Minibinder variants against LSm8

Target, the U6 snRNA-associated Sm-like protein LSm8: MSNLGNYIEKKVVVLTLDSRMLVGKLESFDQLTNLVLSNTLERVIRTPDDPEDSETVPLGLYIVRGDNVCLVGLVDESIENEIDWSKVRGATIGTTKHS

Starting minibinder, 83 residues: SEIERLVREVEEKFPPKSEEERWQVIGIRRARSRAAAIEIARQFLQMLEALASPDVADSLSPESREMFREFVEFMRRVLDRLQ

Folding the sequences together gives this model.
């Protein structure tokens, strides 16, 4: 279990069980891992074969239910701010072999 | 259910190392079919591997980077078992 206390007031990435990537400042959490994030963005990451660019969707103040939290990681803001997220792609996973 | 049986088989062969890994398995357990579980795992692994890409991984702290890479490896094993 990650120590979320060390992440308070810092920018974090949260992966959810419904397959979303959220980035925001961790304002608070509880023992059930319910998280309150501020200035939250959702990163919609597309596959390499998708003709549309990846997207960023602003969510503002956002509560992630603890039963939906999968993974929380600490973000280096200086490096993250330099990434062109529209060009970030996930992987093509599974049996699709037409590349 | 069949999904719960598949999850147990994966957990016995590749026990989760952390609570975060166990939560991912819980999401797959909520799937209503094997095909749905595979799709959930594929979508999640696709997103996880974006975080492991060279440019994105550098945006994570060193400890978080290693934790995410270990979780990507775990999720690859889960997907392999479901297929």
């Amino acid at each position: 279990m990650s120590n979320l206390g060390n992440y308070i007031e810092k920018k974090v990435v949260v992966l959810t069980l419904d397959s979303r990537m959220l980035v925001g400042k961790l304002e608070s959490f509880d023992q059930l891992t319910n998280l309150v994030l501020s200035n939250t963005l959702e990163r919609v990451i597309r596959t390499p074969d998708d003709p549309e660019d990846s997207e960023t969707v602003p969510l503002g103040l956002y509560i992630v239910r603890g039963d939906n939290v999968c993974l929380v990681g600490l973000v280096d803001e200086s490096i993250e701010n330099e990434i062109d997220w529209s060009k970030v792609r996930g992987a093509t996973i599974g049996t699709t072999k037409h590349s | 259910s069949e999904i719960e049986r598949l999850v147990r088989e994966v957990e016995e062969k590749f026990p989760p190392k952390s609570e975060e890994e166990r939560w991912q398995v819980i999401g797959i357990r909520r799937a209503r079919s094997r095909a749905a579980a595979i799709e959930i795992a594929r979508q999640f692994l696709q997103m996880l591997e974006a975080l492991a890409s060279p440019d994105v991984a550098d945006s994570l702290s060193p400890e978080s980077r290693e934790m995410f890479r270990e979780f990507v490896e775990f999720m690859r094993r889960v997907l392999d078992r479901l297929q």

The site combines hydrophobic strand residues of the target, including V13, L15, M21, C70 and L71, with the segment around I45 and a stretch from L74 to I93. In the starting design, binder helix 3 lies across target L15, S19 and M21 and reaches I45 and I93. Binder helices 2 and 4 meet target C70 and L71, while the loop between helices 3 and 4 runs past target D76, I79 and W85. None of these binders has been made or assayed, so all structures and binding effects are predictions.

Round 1. Binding after A50P + F68M is predicted to be weaker. In the starting design, A50 on helix 3 only grazes target I45 and V88 to G90, while F68 on helix 4 rests on target V13, L71 and G73. The variant has no reliable modelled pose. Proline may disturb helix 3, but its effect cannot be separated from that of the methionine.

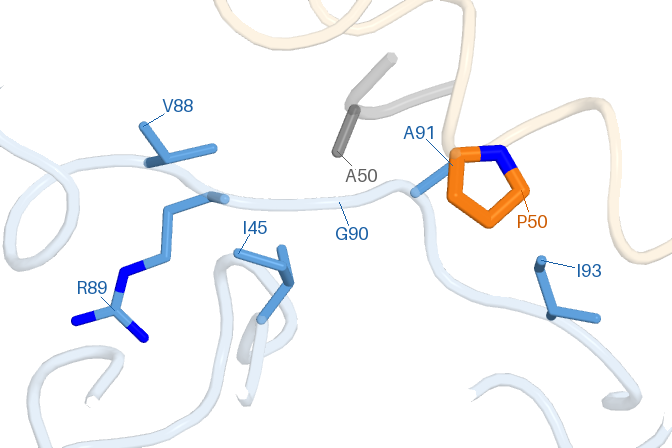
Binder A50P near target I45, V88, R89 and G90, with the old side chain gray, the new one orange and target residues blue. Throughout, dashed lines are the polar contacts of just the one model drawn; only those that persist from model to model count as bonds in the text.

Round 2. For the Q46A variant, predicted binding to the target stays about the same. Q46 on helix 3 hydrogen-bonds to the backbone of target I45 and touches target T47 and G90. Alanine gives these up and meets target I93, which suggests that the amide brings little net benefit. The starting design remains the best so far.

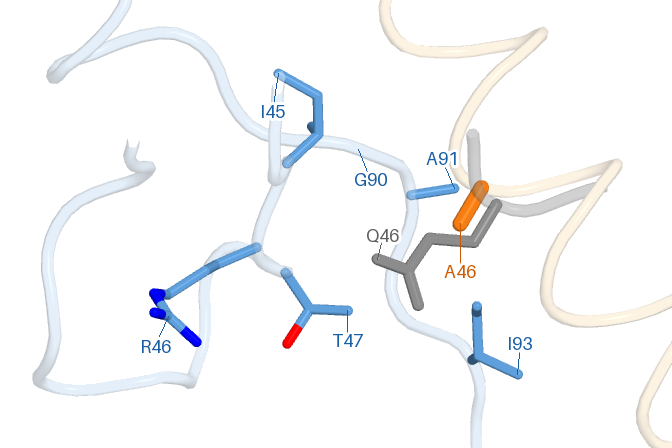
Binder Q46A with target I45, T47, G90 and I93.

Round 3. Once F68L is made, the modelled interaction with the target is weakened. The ring that lies against target V13, L71 and G73 becomes a smaller, branched side chain, and the binder can no longer be placed with confidence. Hydrophobic character alone apparently does not make a good substitute, though there are no new contacts to show why.

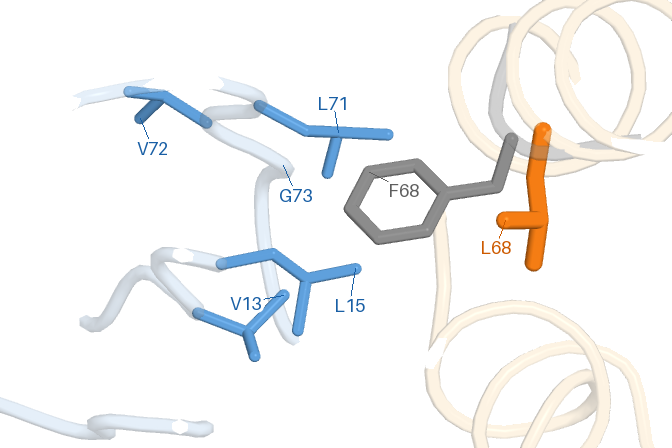
Binder F68L with target V13, L15, L71 and G73.

Round 4. A quick pass on W23R + D58P predicts a large gain in binding. On helix 2, W23 leans on target T33, and arginine keeps that contact while adding a hydrogen bond. Loop residue 58 stays peripheral, with proline just brushing target I79, and binder F44 gains target L71. A polar partner for the threonine and a stiffer loop could both contribute. The pair is carried forward.

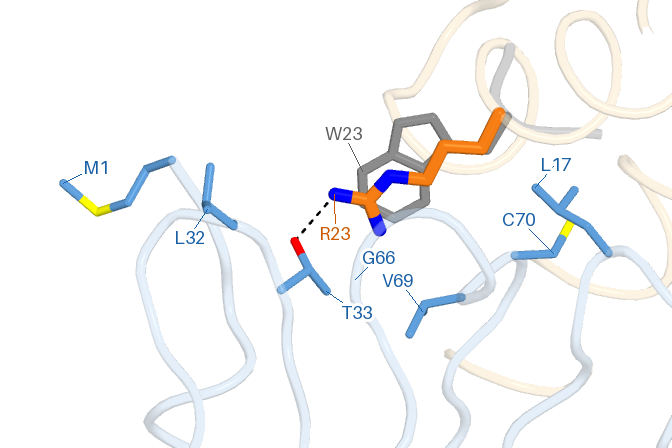
Binder W23R with target L17, L32, T33 and C70.

Round 5. Binding after R23Y + Q24L is expected to be weaker than in the best design so far. Tyrosine loses the hydrogen bond to target T33 and settles against target L17. Next to it on helix 2, leucine keeps the glutamine's contact with target C70 but not with L17. Binder F44 also shifts away from target L71. This edge of the site may prefer the more polar pair.

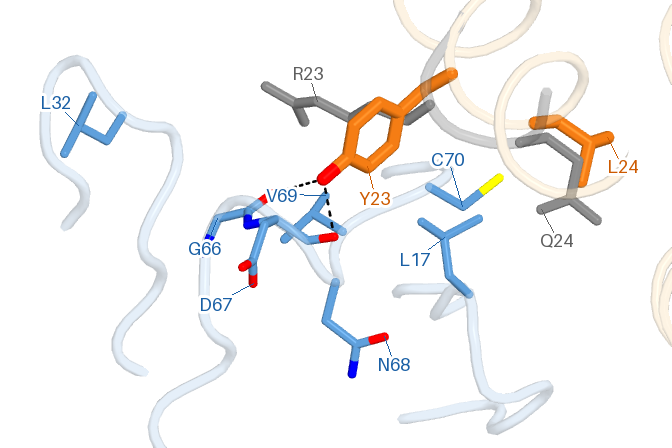
Binder R23Y + Q24L with target L17, G66, V69 and C70.

Round 6. For the R42L + D55P variant, computed binding is essentially unchanged. Leucine on helix 3 retains the arginine's contact with target I93 and adds T95. In the loop, D55 hardly reaches target I83, whereas proline sits against both I83 and V88. The added nonpolar contact brings no clear advantage, and neither mutation is kept.

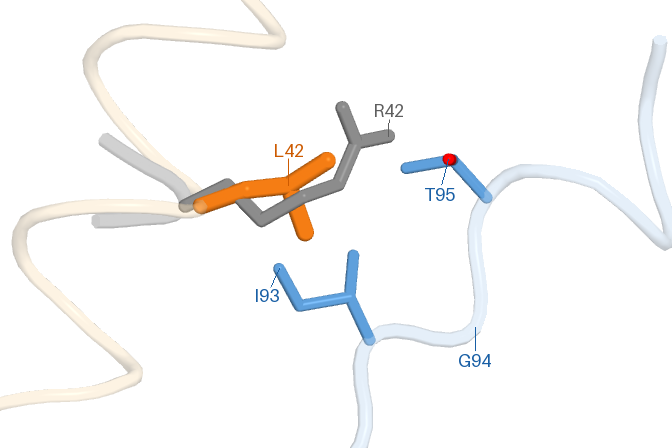
Binder R42L with target I93, G94 and T95.

Round 7. Once M47L + A50Y is made, the predicted interaction is severely undermined. Residue 47 keeps target I45 but trades M21 for S19 and R20, while the tyrosine reaches target M21, I45, W85 and V88. Elsewhere on helix 3, R42 leaves target I93, F44 leaves target L71, and Q46 loses its hydrogen bond. The bulky ring may displace the helix, although the loss of the flexible methionine could matter too.

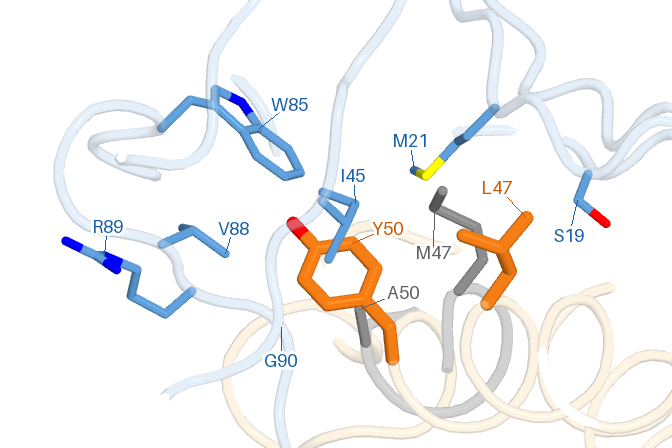
Binder M47L + A50Y with target S19, M21, I45, W85 and V88.

Round 8. In the prediction, Q43T + F44W seems to hurt binding. F44 on helix 3 covers target L15, C70 and L71. Tryptophan instead lies against target L17 and S19, hydrogen-bonding to S19 and the T16 backbone, and threonine makes fuller contact with target S19 than Q43 does. The new polar contacts probably fail to repay the lost hydrophobic packing.

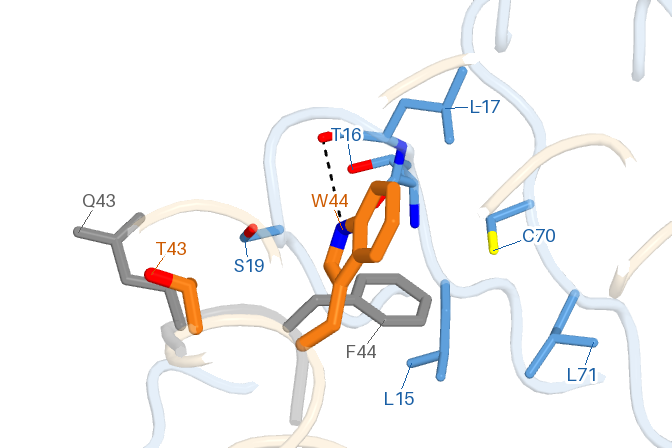
Binder Q43T + F44W with target L15, T16, L17, S19 and C70.

Round 9. Binding after F68A + F71Y is predicted to be much weaker. Both phenylalanines belong to helix 4, with F68 against target V13 and L71 to G73, and F71 against target C70 and L71. No dependable pose emerges for the variant. Removing one ring and adding a hydroxyl to the other may spoil the fit to this nonpolar surface, but their separate costs are unknown.

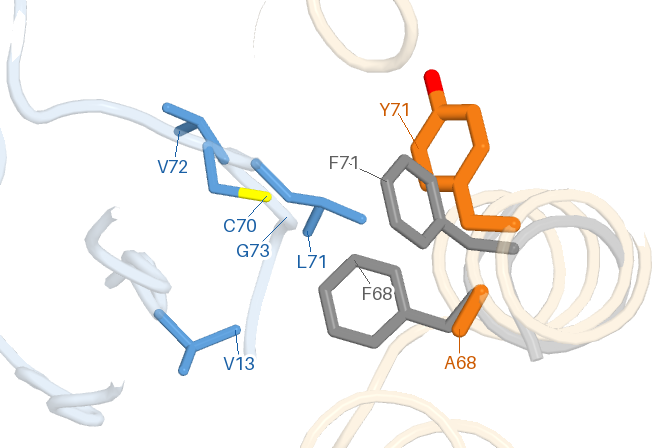
Binder F68A + F71Y with target V13, C70, L71, V72 and G73.

Round 10. For the A50D + L51Y variant, modelled binding deteriorates sharply. Aspartate turns the light contacts of A50 into packing with target G90 and a hydrogen bond to the A91 backbone. Tyrosine keeps the leucine's contacts with target V13 and M21 but loses L15, which binder F44 also leaves. Uncovering target L15 and placing a charge near nonpolar residues are both plausible costs.

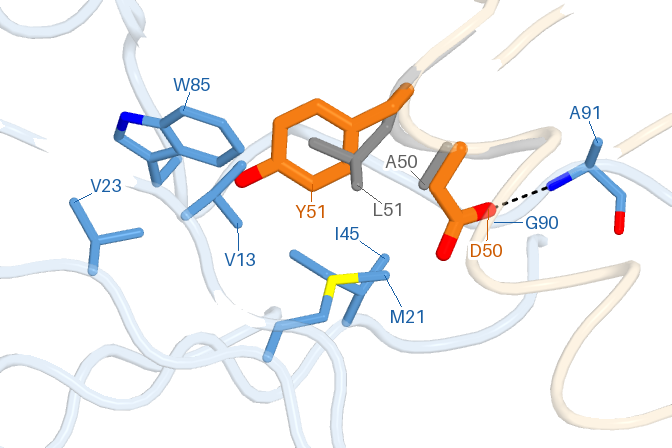
Binder A50D + L51Y with target V13, M21, G90 and A91.

Round 11. Once A50I is made, the computed interaction stays roughly that of the best design so far. Isoleucine fits against target M21, I45 and G90, but binder Q46 loses its hydrogen bond to target I45, and binder E49 parts from target A91. The position seems to have room for a moderate aliphatic group, with gains and losses cancelling. Alanine stays.

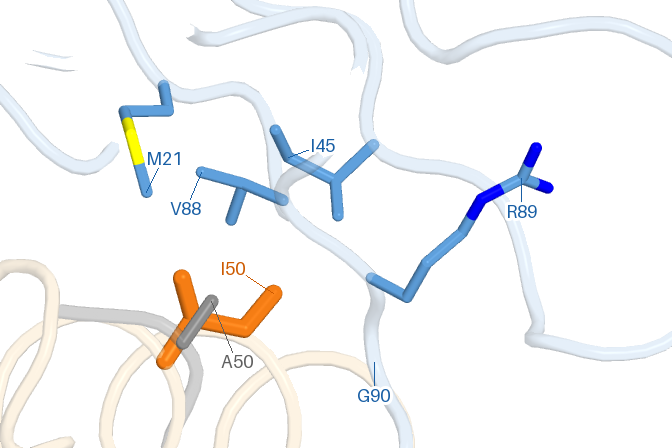
Binder A50I with target M21, I45, V88 and G90.

Round 12. A quick pass on R23V + P58M predicts a large loss of binding. Valine finds no lasting contact where arginine hydrogen-bonds to target T33. Methionine makes closer contact with target I79 than proline does, while binder F44 loses target L15. Shorter reach at position 23 and a looser loop may each play a part.

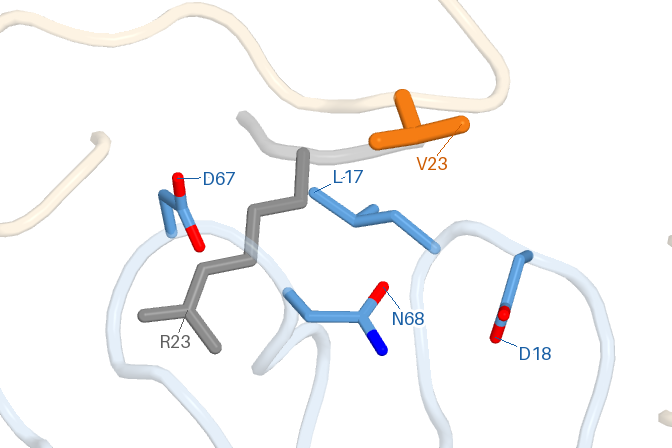
Binder R23V, with the old binder laid onto the new pose, near target L17, D18, D67 and N68.

Round 13. Binding after Q43A + S59P is expected to be far weaker. Q43 only skims target S19, but S59 in the loop forms a backbone-to-backbone hydrogen bond with target D76 and touches I79 and E80. Proline has no amide hydrogen and restricts the backbone, so it could break that pairing. The variant's pose is too uncertain to confirm this or to rule out a cost from Q43A.

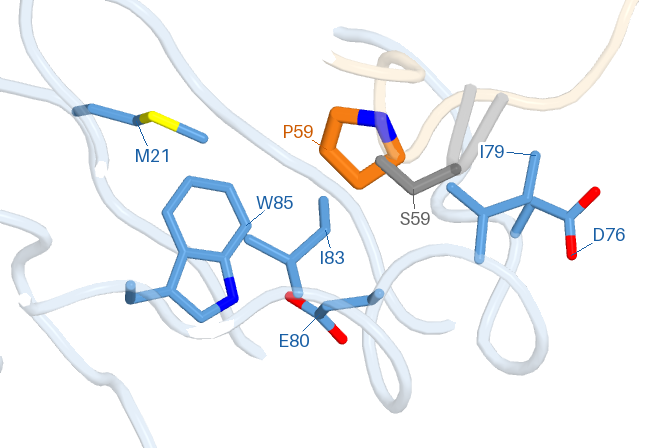
Binder S59P with target D76, I79, E80 and I83.

Round 14. For the E20V + L79G variant, predicted binding deteriorates. Valine on helix 2 keeps the glutamate's contacts with target C70 and L71 and adds M1. On helix 4, glycine loses the leucine's faint contact with target I93. Binder R42 and F44 also lose target I93 and L71, respectively. The direct changes explain little, though glycine might destabilize its helix.

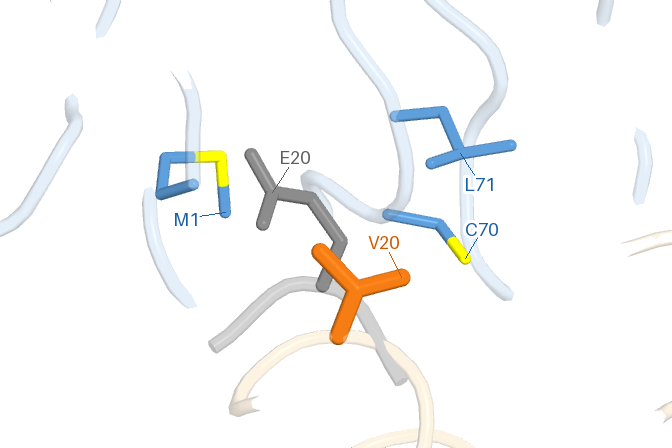
Binder E20V with target M1, C70 and L71.

Round 15. Once Q46A is made, now alongside R23 and P58, the modelled interaction is strengthened. Alanine gives up the hydrogen bond to the backbone of target I45, but binder Q43 takes it over, and both Q43 and F44 settle against target S19. The smaller side chain may let helix 3 seat better. The same mutation is neutral in round 2, so its value appears to depend on the rest of the binder. It is carried forward.

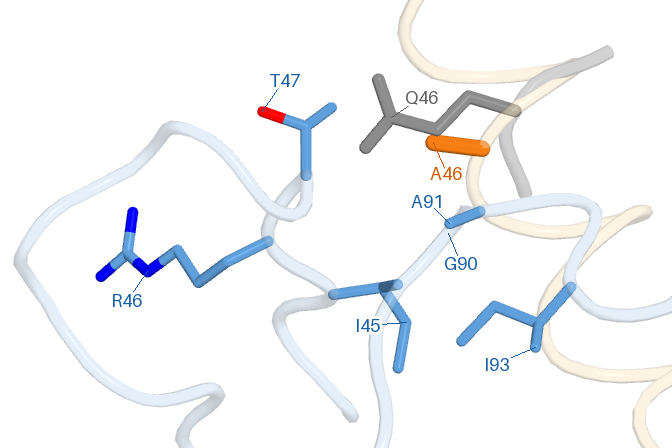
Binder Q46A with target I45, R46, T47 and G90.

Round 16. In the prediction, R23P seems to hurt binding badly. In the best design so far, R23 now hydrogen-bonds to the backbone of target G66 and V69. Proline touches target V69 and C70 but cannot donate such bonds, and it may distort helix 2. Consistent with that, its neighbours E20 and Q24 lose target L71 and L17, respectively.

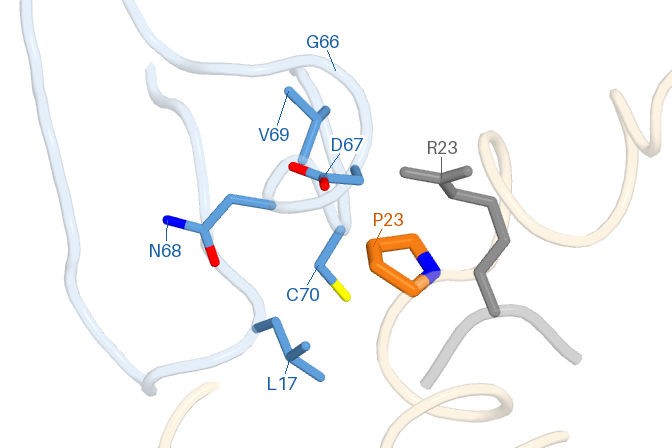
Binder R23P with target L17, G66, V69 and C70.

Round 17. Binding after L51V + D55E is computed to be weaker. Valine still meets target L15 and M21, and residue 55 remains at the fringe of target I83, so the local contacts do not explain the result. Farther along helix 3, I40 loses a backbone hydrogen bond to target S19, and Q43 loses its hold on target S19 and I45. The shorter, beta-branched valine may alter how the helix sits.

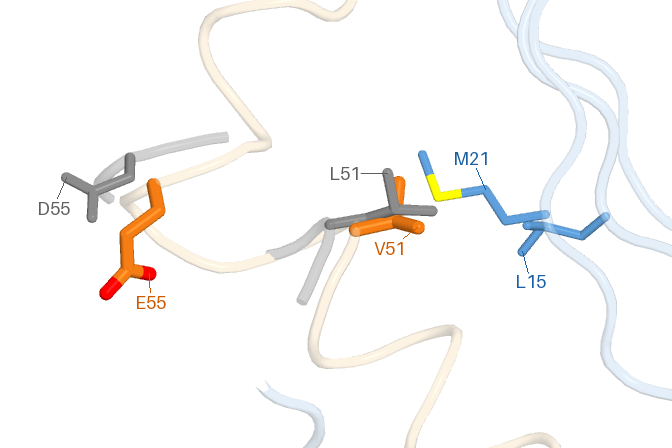
Binder L51V + D55E with target L15 and M21.

Round 18. For the S59A + F68V variant, predicted binding improves. Alanine preserves the backbone pairing with target D76 and the contact with I79. Valine has no stable target contact, whereas F68 rests on target V13 and L71. The gains appear elsewhere: binder R42 forms a salt bridge with target D49, binder R30 hydrogen-bonds to the backbone of target D67, and binder R23 meets target C70. The binder may be settling differently, though neither mutation can be credited alone. Both are carried forward.

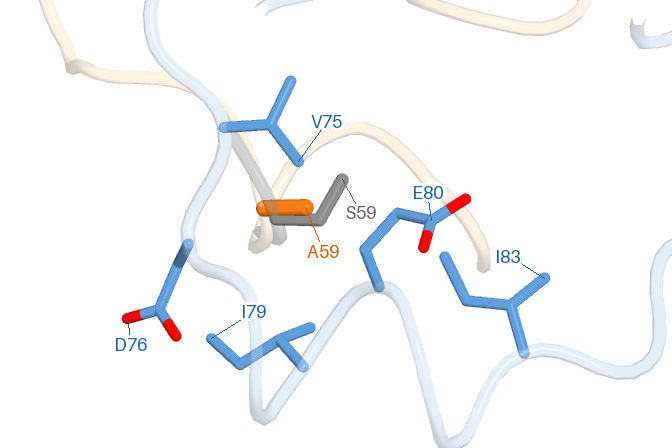
Binder S59A with target V75, D76, I79 and E80.

Round 19. Once Q43E is made, the predicted interaction is greatly weakened. Q43 lies against target S19 and hydrogen-bonds to the backbone of target I45, while glutamate keeps only a marginal contact with S19. The salt bridge from binder R42 to target D49 disappears as well. Glutamate is similar in size but charged and unable to donate a hydrogen bond, which probably makes it a poor partner for that backbone.

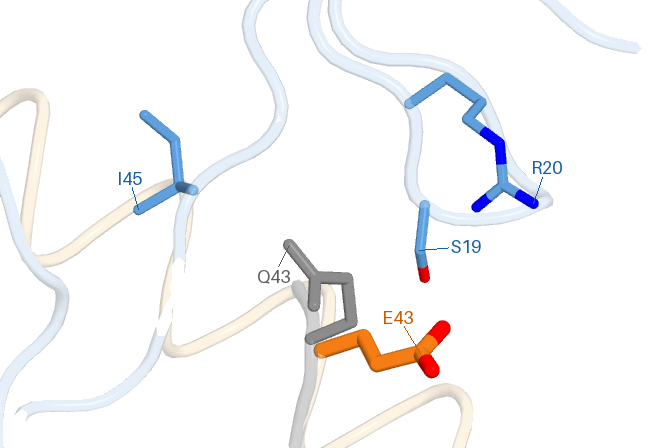
Binder Q43E with target S19, R20 and I45.

The best design overall comes from round 18. It carries W23R + Q46A + D58P + S59A + F68V and is predicted to bind far better than the start, with a confidently modelled interface.

Final sequence: SEIERLVREVEEKFPPKSEEERRQVIGIRRARSRAAAIEIARQFLAMLEALASPDVAPALSPESREMVREFVEFMRRVLDRLQ

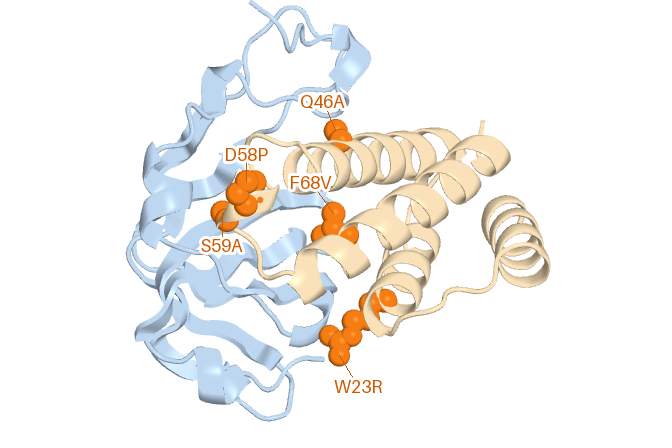
The whole final complex, with the target pale blue, the binder pale orange and the side chains that differ from the start as orange spheres.

The predictions favor a hydrophobic core on binder helix 3, where F44, M47 and L51 together cover target L15, M21 and C70. Binder M67 and F71 extend this surface over target L71, and binder V56 sits against target I83, W85 and V88. Small residues suit the face toward target I45: alanine at binder position 46, and alanine or isoleucine at 50. Binder position 68 follows no simple size rule, since leucine is unfavorable alone while valine is favored together with S59A.

Around the core, the predictions favor hydrogen-bond donors and long polar side chains. These are binder Q43 for the backbone of target I45, R30 for the backbone of target D67, and R23 near target C70. Binder R42 pairs with target D49, although an earlier variant with leucine there is neutral. The binder loop does well with proline at 58 and alanine at 59, whose backbone pairs with target D76.

The clearest things to avoid are proline at binder position 23, glutamate at 43 and leucine at 68, each predicted to weaken binding on its own. Paired mutations also argue, less firmly, against tryptophan at 44, proline, tyrosine or aspartate at 50, tyrosine or valine at 51, and proline at 59. New contacts at a mutated position seem to help little when helix 3 loses its existing ones in exchange.